Designing a nanobody against a TIGR03086 family protein

The target is a TIGR03086 family protein from Acidimicrobiales, possibly a single domain of it. Its site combines helices, short strands and loops, offering hydrophobic side chains, exposed backbone and a few charges.

Target sequence: MDATAAMKQSDELLSGLIAGLTAEHRELRTPCDQWNVHELVDHICSGTHGIAGGLAGEAPPDEQPDFMAEGPANAWREAAAHLSAVATPEVLNSLHEMPFGHVPGEAAVGLIVADQVTHAWDLAKATDQPYSPSDELAQFALNTWHGFAPAEGRTGDAFKPAIEISDDAPLVDRLAAYTGRQP

Starting nanobody: QVQLQESGGGLVQPGGSLRLSCSASGSSIRFYIMGWYRQALGKQRELVANILNNGGAYYIDSVKGRFTISRDNAKNMVYLQMNSLKPEDTAVYFCNAARMGPRGILEKIEYWGQGTQVTVSS

A model of the two together, with the target as the first chain:
């Protein structure tokens, strides 16, 4: 699976989950200690915009815009569109300075897709919605995390230490466990 | 905190080879994306090569096929093998360790070495 295909499937996954949100979901806790549902969607959109802006050579804004001003569905549509617009063949094949290092645009898109797929699990869990990425997308995300974030030595709220799980477990459970989530 | 110490620089003829080493202490390099950067006199520091935690390596075009980055996590070492050296490769070479910070992929935690001089005589 290439990064463009993964990006499209991640967009479909998140669009479905975000379409399922109601006003009652907004303040619910997520598996990420620092975010309720509203804050998690804002974080997903901010991360997506941040990668897209970096790929386009845009300076980070001094203050974060209120991406959620017109609601979570609008926020996600705008973030997904921003990323899609900058992910041209030329950008994907060029090296870019990103916070996590200088990488091809394809690798940067892969990382934000892995982040989106991982946070989609958090969103689904918090809102009691089905979590159904394809096996190819789940494997893509897991492979991407192996390249960028080893299982040990993690100290961030977004990534707790990996949880042990059987190699025979479903891919979606292995992805969750690798990113410190209890499946 | 990671401390990085480069070695292996020196004076070499065009077409020659050098191997740079970066010794890390304070933390395991397995937690970091490792890189080599260079800064020629009067120029800004530029990437030469990165190597991901899983060994995936990326190079700028001007060094592809001539330079090889590698890591030995057990020894806490990163290397840059430089072959077919050209006068344009003359610079101070810096080892870099980077990873995403606690707030996610847009937050950077980064450490630099002191640098080692590579001079390719014309």
């Amino acid at each position: 699976m290439d990064a463009t295909a993964a990006m499209k499937q991640s967009d479909e996954l998140l669009s479905g989950l975000i379409a399922g949100l109601t006003a009652e979901h907004r303040e619910l806790r997520t598996p990420c200690d620092q975010w309720n549902v509203h804050e998690l969607v804002d974080h997903i959109c901010s991360g997506t915009h941040g990668i897209a802006g970096g790929l386009a050579g845009e300076a980070p804004p001094d203050e974060q815009p209120d991406f959620m001003a017109e609601g979570p569905a609008n926020a996600w549509r705008e973030a997904a569109a921003h990323l899609s617009a900058v992910a041209t063949p030329e950008v994907l094949n060029s090296l870019h300075e990103m916070p996590f290092g200088h990488v091809p645009g394809e690798a940067a898109v892969g990382l934000i897709v892995a982040d989106q797929v991982t946070h989609a699990w958090d969103l689904a869990k918090a809102t009691d919605q089905p979590y159904s990425p394809s096996d190819e997308l789940a494997q893509f995300a897991l492979n991407t995390w192996h390249g960028f974030a080893p299982a040990e030595g993690r100290t961030g709220d977004a990534f707790k230490p990996a949880i042990e799980i059987s190699d025979d477990a479903p891919l979606v459970d292995r992805l969750a466990a690798y990113t410190g989530r209890q499946p | 905190q990671v401390q990085l110490q480069e070695s292996g620089g020196g004076l070499v003829q065009p077409g020659g080879s050098l191997r740079l080493s970066c010794s890390a202490s304070g933390s395991s390099i397995r937690f970091y994306i490792m890189g080599w950067y260079r800064q020629a006199l009067g120029k800004q520091r530029e990437l030469v090569a990165n190597i991901l935690n899983n060994g995936g390596a990326y190079y700028i075009d001007s060094v592809k096929g001539r330079f090889t980055i590698s890591r030995d996590n057990a020894k806490n070492m990163v290397y840059l093998q430089m072959n077919s050296l050209k006068p344009e490769d003359t610079a101070v070479y810096f080892c870099n360790a980077a990873r995403m910070g606690p707030r996610g992929i847009l937050e950077k935690i980064e450490y630099w070495g002191q640098g080692t001089q590579v001079t390719v005589s014309s």

Numbering runs sequentially along each chain, without an antibody scheme. All structures and binding changes are computed, reflecting how favorable each modelled interface looks, and none is measured. Each variant is compared with the working design, the best so far.

At the start, the binder's CDR1 lies against target P150 to G153, and CDR2 touches G147, F148 and the strand carrying H102. CDR3 reaches the helices bearing I51, L111 and I112.

With R99->N + I105->L + E107->I, predicted binding worsens sharply. Binder L105 keeps target L111 and I112 and meets D115, but leaves I51, while binder L106 loses G47. Positions 99 and 107 hardly touch the target before or after. A poorer fit against the helices is plausible, though the three replacements cannot be separated.

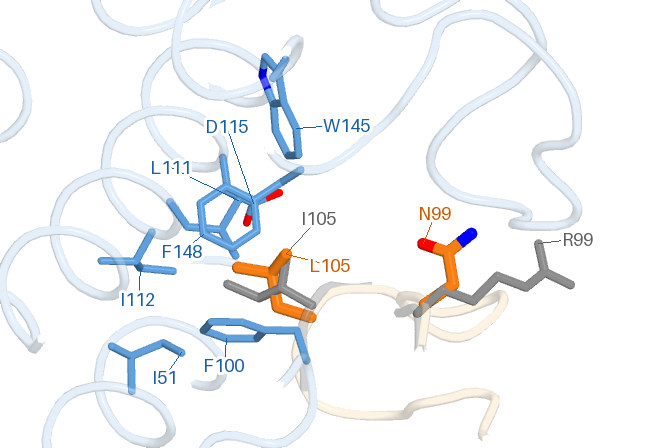
I105->L and R99->N near target I51, L111, I112 and F148, with old side chains gray, new ones orange and target residues blue. In every panel, a dashed line is a polar contact in that particular model; a bond that most other predictions lack is treated as absent in the text.

The I29->T + R30->N variant's predicted affinity increases. Binder R30 only grazes the target, whereas the shorter N30 packs on G153 and hydrogen bonds to its backbone and to D157. Position 29 makes no steady contact either way. Binder F31 and I33 give up some packing, but Y32 now rests on target F100 and F148 and bonds to the F100 backbone. The gain may come from this reseating of CDR1, and both replacements enter the working design.

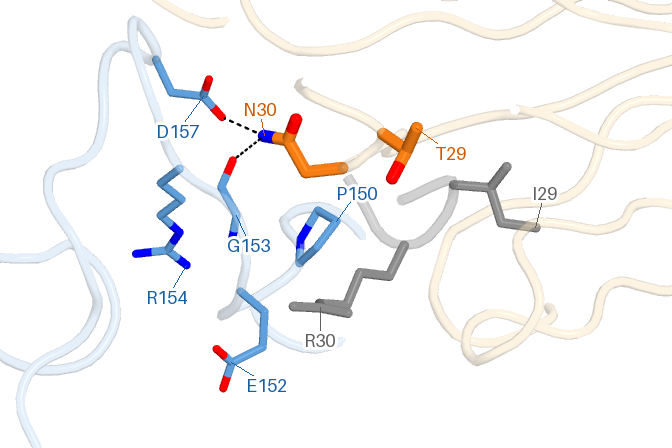
R30->N and I29->T near target P150, G153 and D157, with the old binder laid onto the new pose.

Introduced into this binder, R99->E + L106->I is predicted to be about neutral. Reversing the charge at binder 99 removes a salt bridge to target D157 and a bond to the T155 backbone, while position 106 shifts from G47 to H43. New contacts, including binder I105 on target F100, may compensate. Neither replacement is kept.

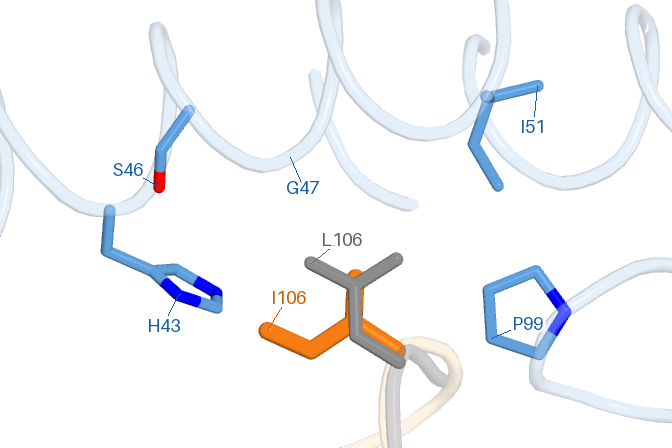
L106->I beside target H43, G47 and I51.

For N30->S + M100->P, modelled binding worsens. Binder S30 still touches target G153, but trades the asparagine's hydrogen bonds for a bond to the E152 backbone. Binder M100 packs on target F148, A158 and F159, and proline loses all of this. Its short ring offers little reach and may also constrain CDR3.

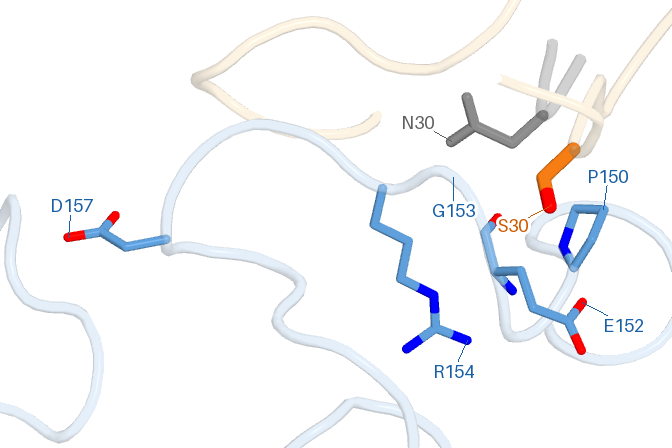
N30->S beside target P150, E152, G153 and D157.

The N30->S + M100->F variant's computed affinity is roughly maintained. Serine behaves as before, and the new phenylalanine only brushes target F100 and T155, while binder L52 gains F148. This variant differs from the previous one only at position 100, so proline is the poorer choice there, and lost methionine packing alone seems not to explain that setback. The working design stays unchanged.

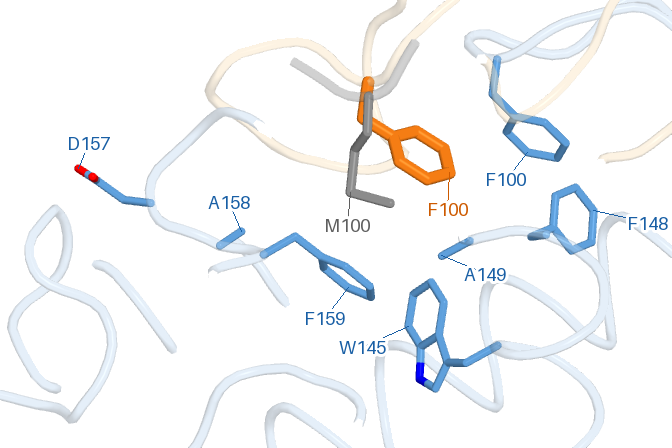
M100->F near target F148, A158 and F159.

The pair P102->T + R103->K makes little difference to predicted binding. Binder P102's backbone bond to target Q34 gives way to glancing contacts, and lysine, like the arginine before it, skims H43 and A158. This part of CDR3 appears peripheral, and neither replacement is adopted.

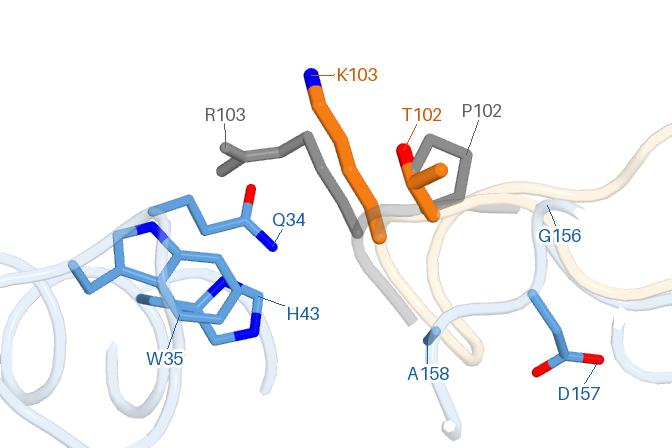
P102->T and R103->K near target Q34, H43 and A158.

With Y32->F + N50->R + K108->L, predicted binding falls steeply. The complex cannot be modelled with confidence, so the new contacts are unknown. In the working design, binder Y32 and N50 bond to the backbone of target F100 and H102 respectively, and binder K108 packs on F100. Altering all three together may unsettle the hold on this stretch.

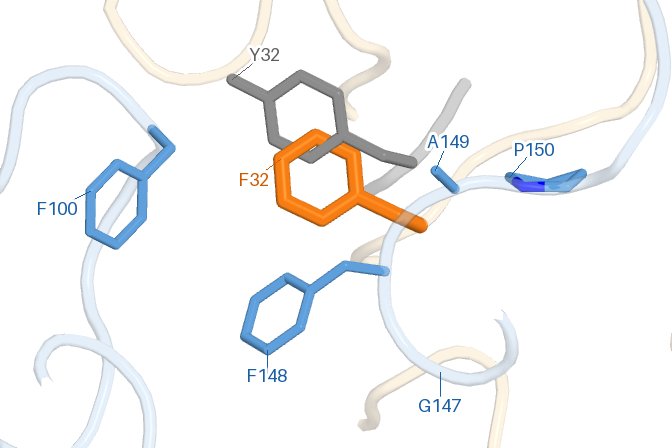
Y32->F near target F100, F148 and P150.

The N30->F + N50->L + G104->E variant's expected affinity decreases greatly. Binder F30 and L50 pack on target P150 and H102, but their nonpolar side chains cannot supply the asparagines' hydrogen bonds. Binder E104 gains packing on A158 while placing a negative charge near target D115. Lost bonds and repulsion could both contribute.

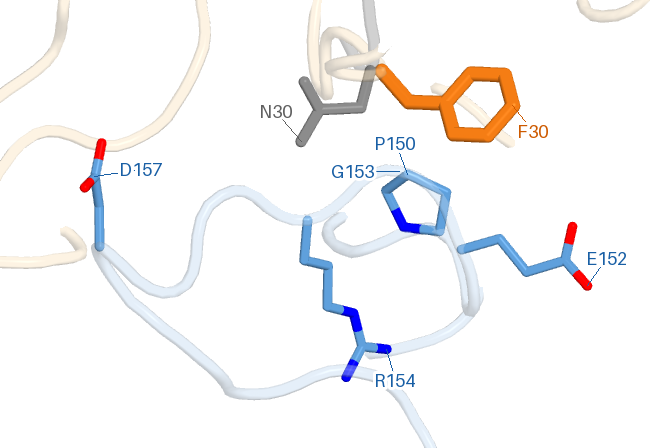
N30->F beside target P150, G153 and D157.

Introduced together, S28->Q + N50->V + Y59->I are a predicted setback. Binder Q28 gains a bond to the target T155 backbone, and position 59 remains at the fringe near L95. Binder V50 packs on H102 without bonding to its backbone. As with leucine, hydrophobic contact seems a poor substitute for that bond.

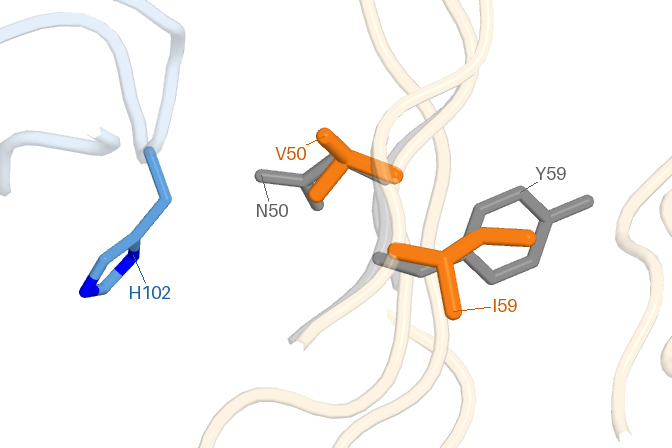
N50->V and Y59->I, with target H102.

For G104->Y + L106->F, modelled binding improves. Binder G104, with no side chain, scarcely reaches target A158. Tyrosine packs against D115, W145, A158 and F159 and hydrogen bonds to D115, suiting an aromatic patch with an acid beside it. Binder F106 keeps G47 and adds I51. The larger rings probably fill available space, outweighing some packing lost by binder M100 and I105. Both are carried forward, with their separate shares unknown.

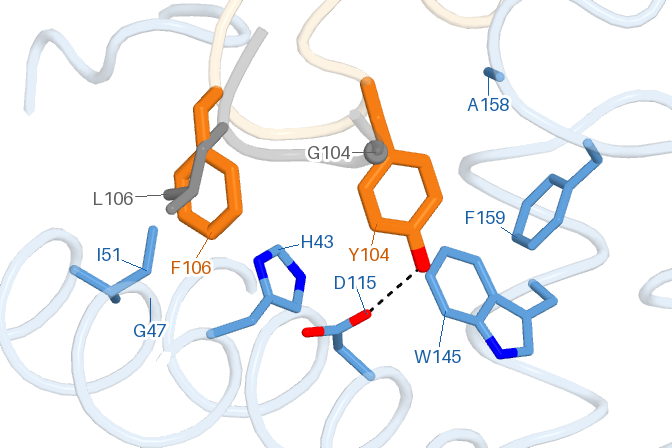
L106->F and G104->Y among target G47, I51, D115, W145 and F159.

The Y32->S + K108->V variant's predicted affinity drops markedly. Binder Y32 spans target F100, F148 and P150 and bonds to the F100 backbone, whereas little serine reaches only F148. Binder V108 still packs on target F100, as lysine does, which points toward the missing tyrosine. Binder N30 and Y37 also lose hydrogen bonds.

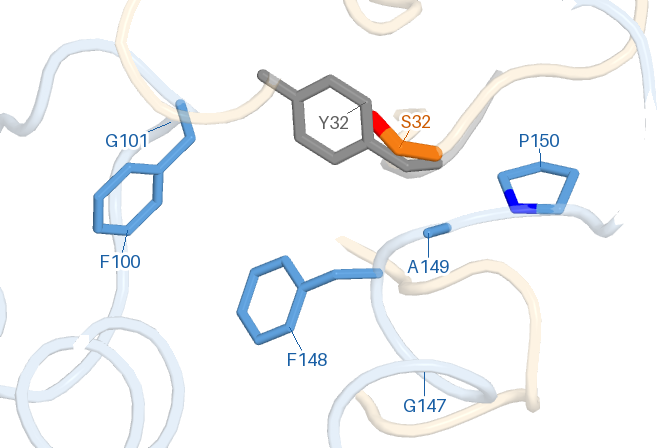
Y32->S near target F100, F148 and P150.

In this binder, Y32->F + I105->R is a major setback for predicted binding. Without the hydroxyl, binder F32 loses the backbone bond and retains only target F148. Binder R105 forms a salt bridge with D115 and touches I112, but abandons isoleucine's packing on L111 and W145. Binder Y37 also leaves H102. An attractive charge pair does not rescue this combination.

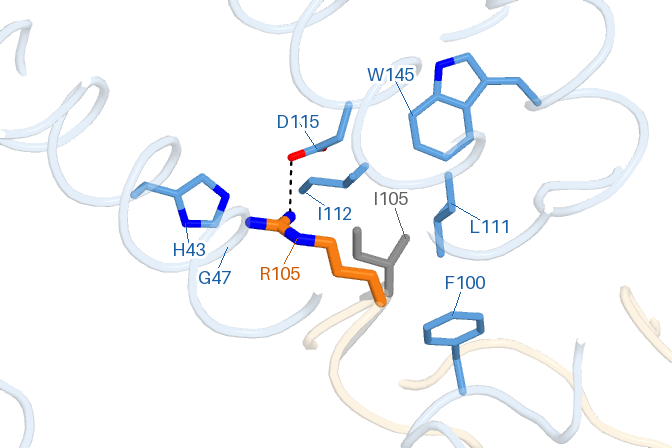
I105->R among target L111, I112, D115 and W145.

With Y32->I + I33->F, computed binding is much weaker. Binder F33 packs on target G101, V103 and F148, where isoleucine makes only light contact with the site. Binder I32, however, keeps just F148, and Y37 again loses H102. The recurring pattern suggests that tyrosine at 32 helps position neighboring parts of the binder.

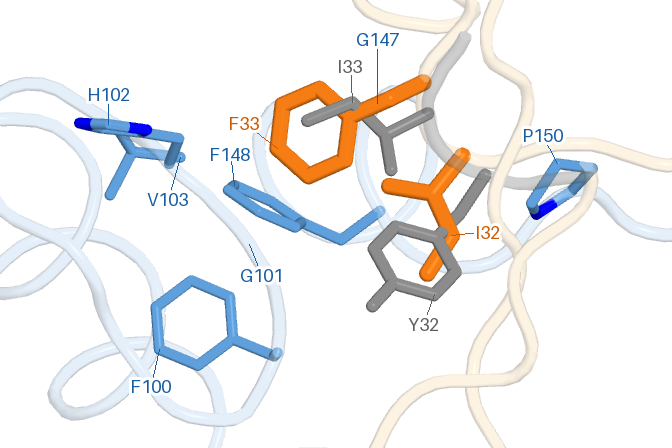
Y32->I and I33->F near target F100, G101, V103 and F148.

The I33->M + Y58->F + E107->D variant's predicted affinity rises. Flexible methionine at binder 33 settles on target G101 and V103. Binder F58 keeps V103 and P104 and adds A107, a nonpolar surface that may suit a ring without a hydroxyl. Binder D107 remains marginal, while F106 gains target I112 and K108 bonds to the P99 backbone. All three replacements join the working design, and none can be credited alone.

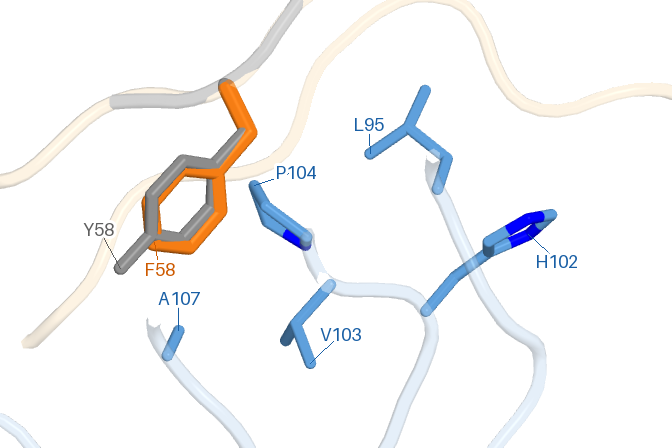
Y58->F beside target V103, P104 and A107.

Introduced here, F31->Y + Y32->N is a setback for modelled binding. Either ring at binder 31 just grazes target P150. Binder N32 packs on F148 and bonds to its backbone, but gives up F100 and P150, and binder K108 loses its bond to P99. A hydrogen bond in a different place apparently cannot replace tyrosine's reach across the site.

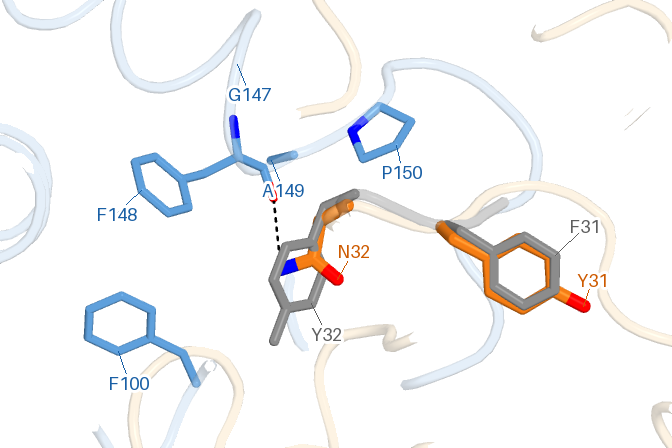
Y32->N and F31->Y near target F100, F148 and P150.

For N30->S + L52->K, predicted binding worsens substantially. Binder S30 exchanges target G153 for P150. Binder K52 keeps F148 but loses leucine's contact with G147, and neighboring N53 and N54 lose packing on G147 and H146. Serine at 30 is tolerated in an earlier variant, so a charge against this nonpolar patch is the likelier cause, although the surrounding design has since changed.

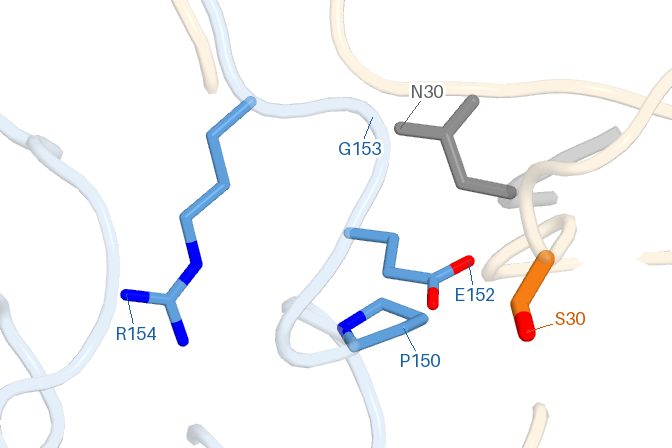
N30->S beside target P150, E152 and G153.

The best design carries I29->T + R30->N + I33->M + Y58->F + G104->Y + L106->F + E107->D. It is predicted to bind far better than the start, with a confidently modelled interface.

Final nanobody: QVQLQESGGGLVQPGGSLRLSCSASGSSTNFYMMGWYRQALGKQRELVANILNNGGAFYIDSVKGRFTISRDNAKNMVYLQMNSLKPEDTAVYFCNAARMGPRYIFDKIEYWGQGTQVTVSS

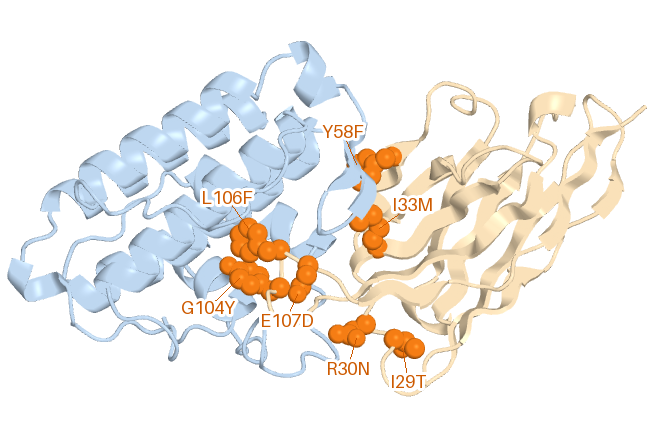
The whole final complex, with the target pale blue, the binder pale orange and side chains that differ from the start as orange spheres.

The predictions favor a binder that combines hydrogen bonds to exposed target backbone with close hydrophobic packing. Tyrosine at binder 32 bridges target F100, F148 and P150, and every variant replacing it fares worse, though always alongside other replacements. Asparagines at binder 50 and 30 suit the backbone of target H102 and G153. Binder 33 and 58 favor methionine and phenylalanine around target V103, and binder 52 favors leucine on G147 and F148.

In CDR3, the predictions favor tyrosine at 104, bonding to target D115 and H119, isoleucine at 105 against L111 and W145, and phenylalanine at 106 against G47, I51 and I112. Binder 102 and 103 appear more forgiving. The choices to avoid, judging mostly from combined replacements, are proline at binder 100, an acid facing target D115, positive charges at binder 52 or 105, and nonpolar side chains that remove the hydrogen bonds made by binder 30, 32 and 50.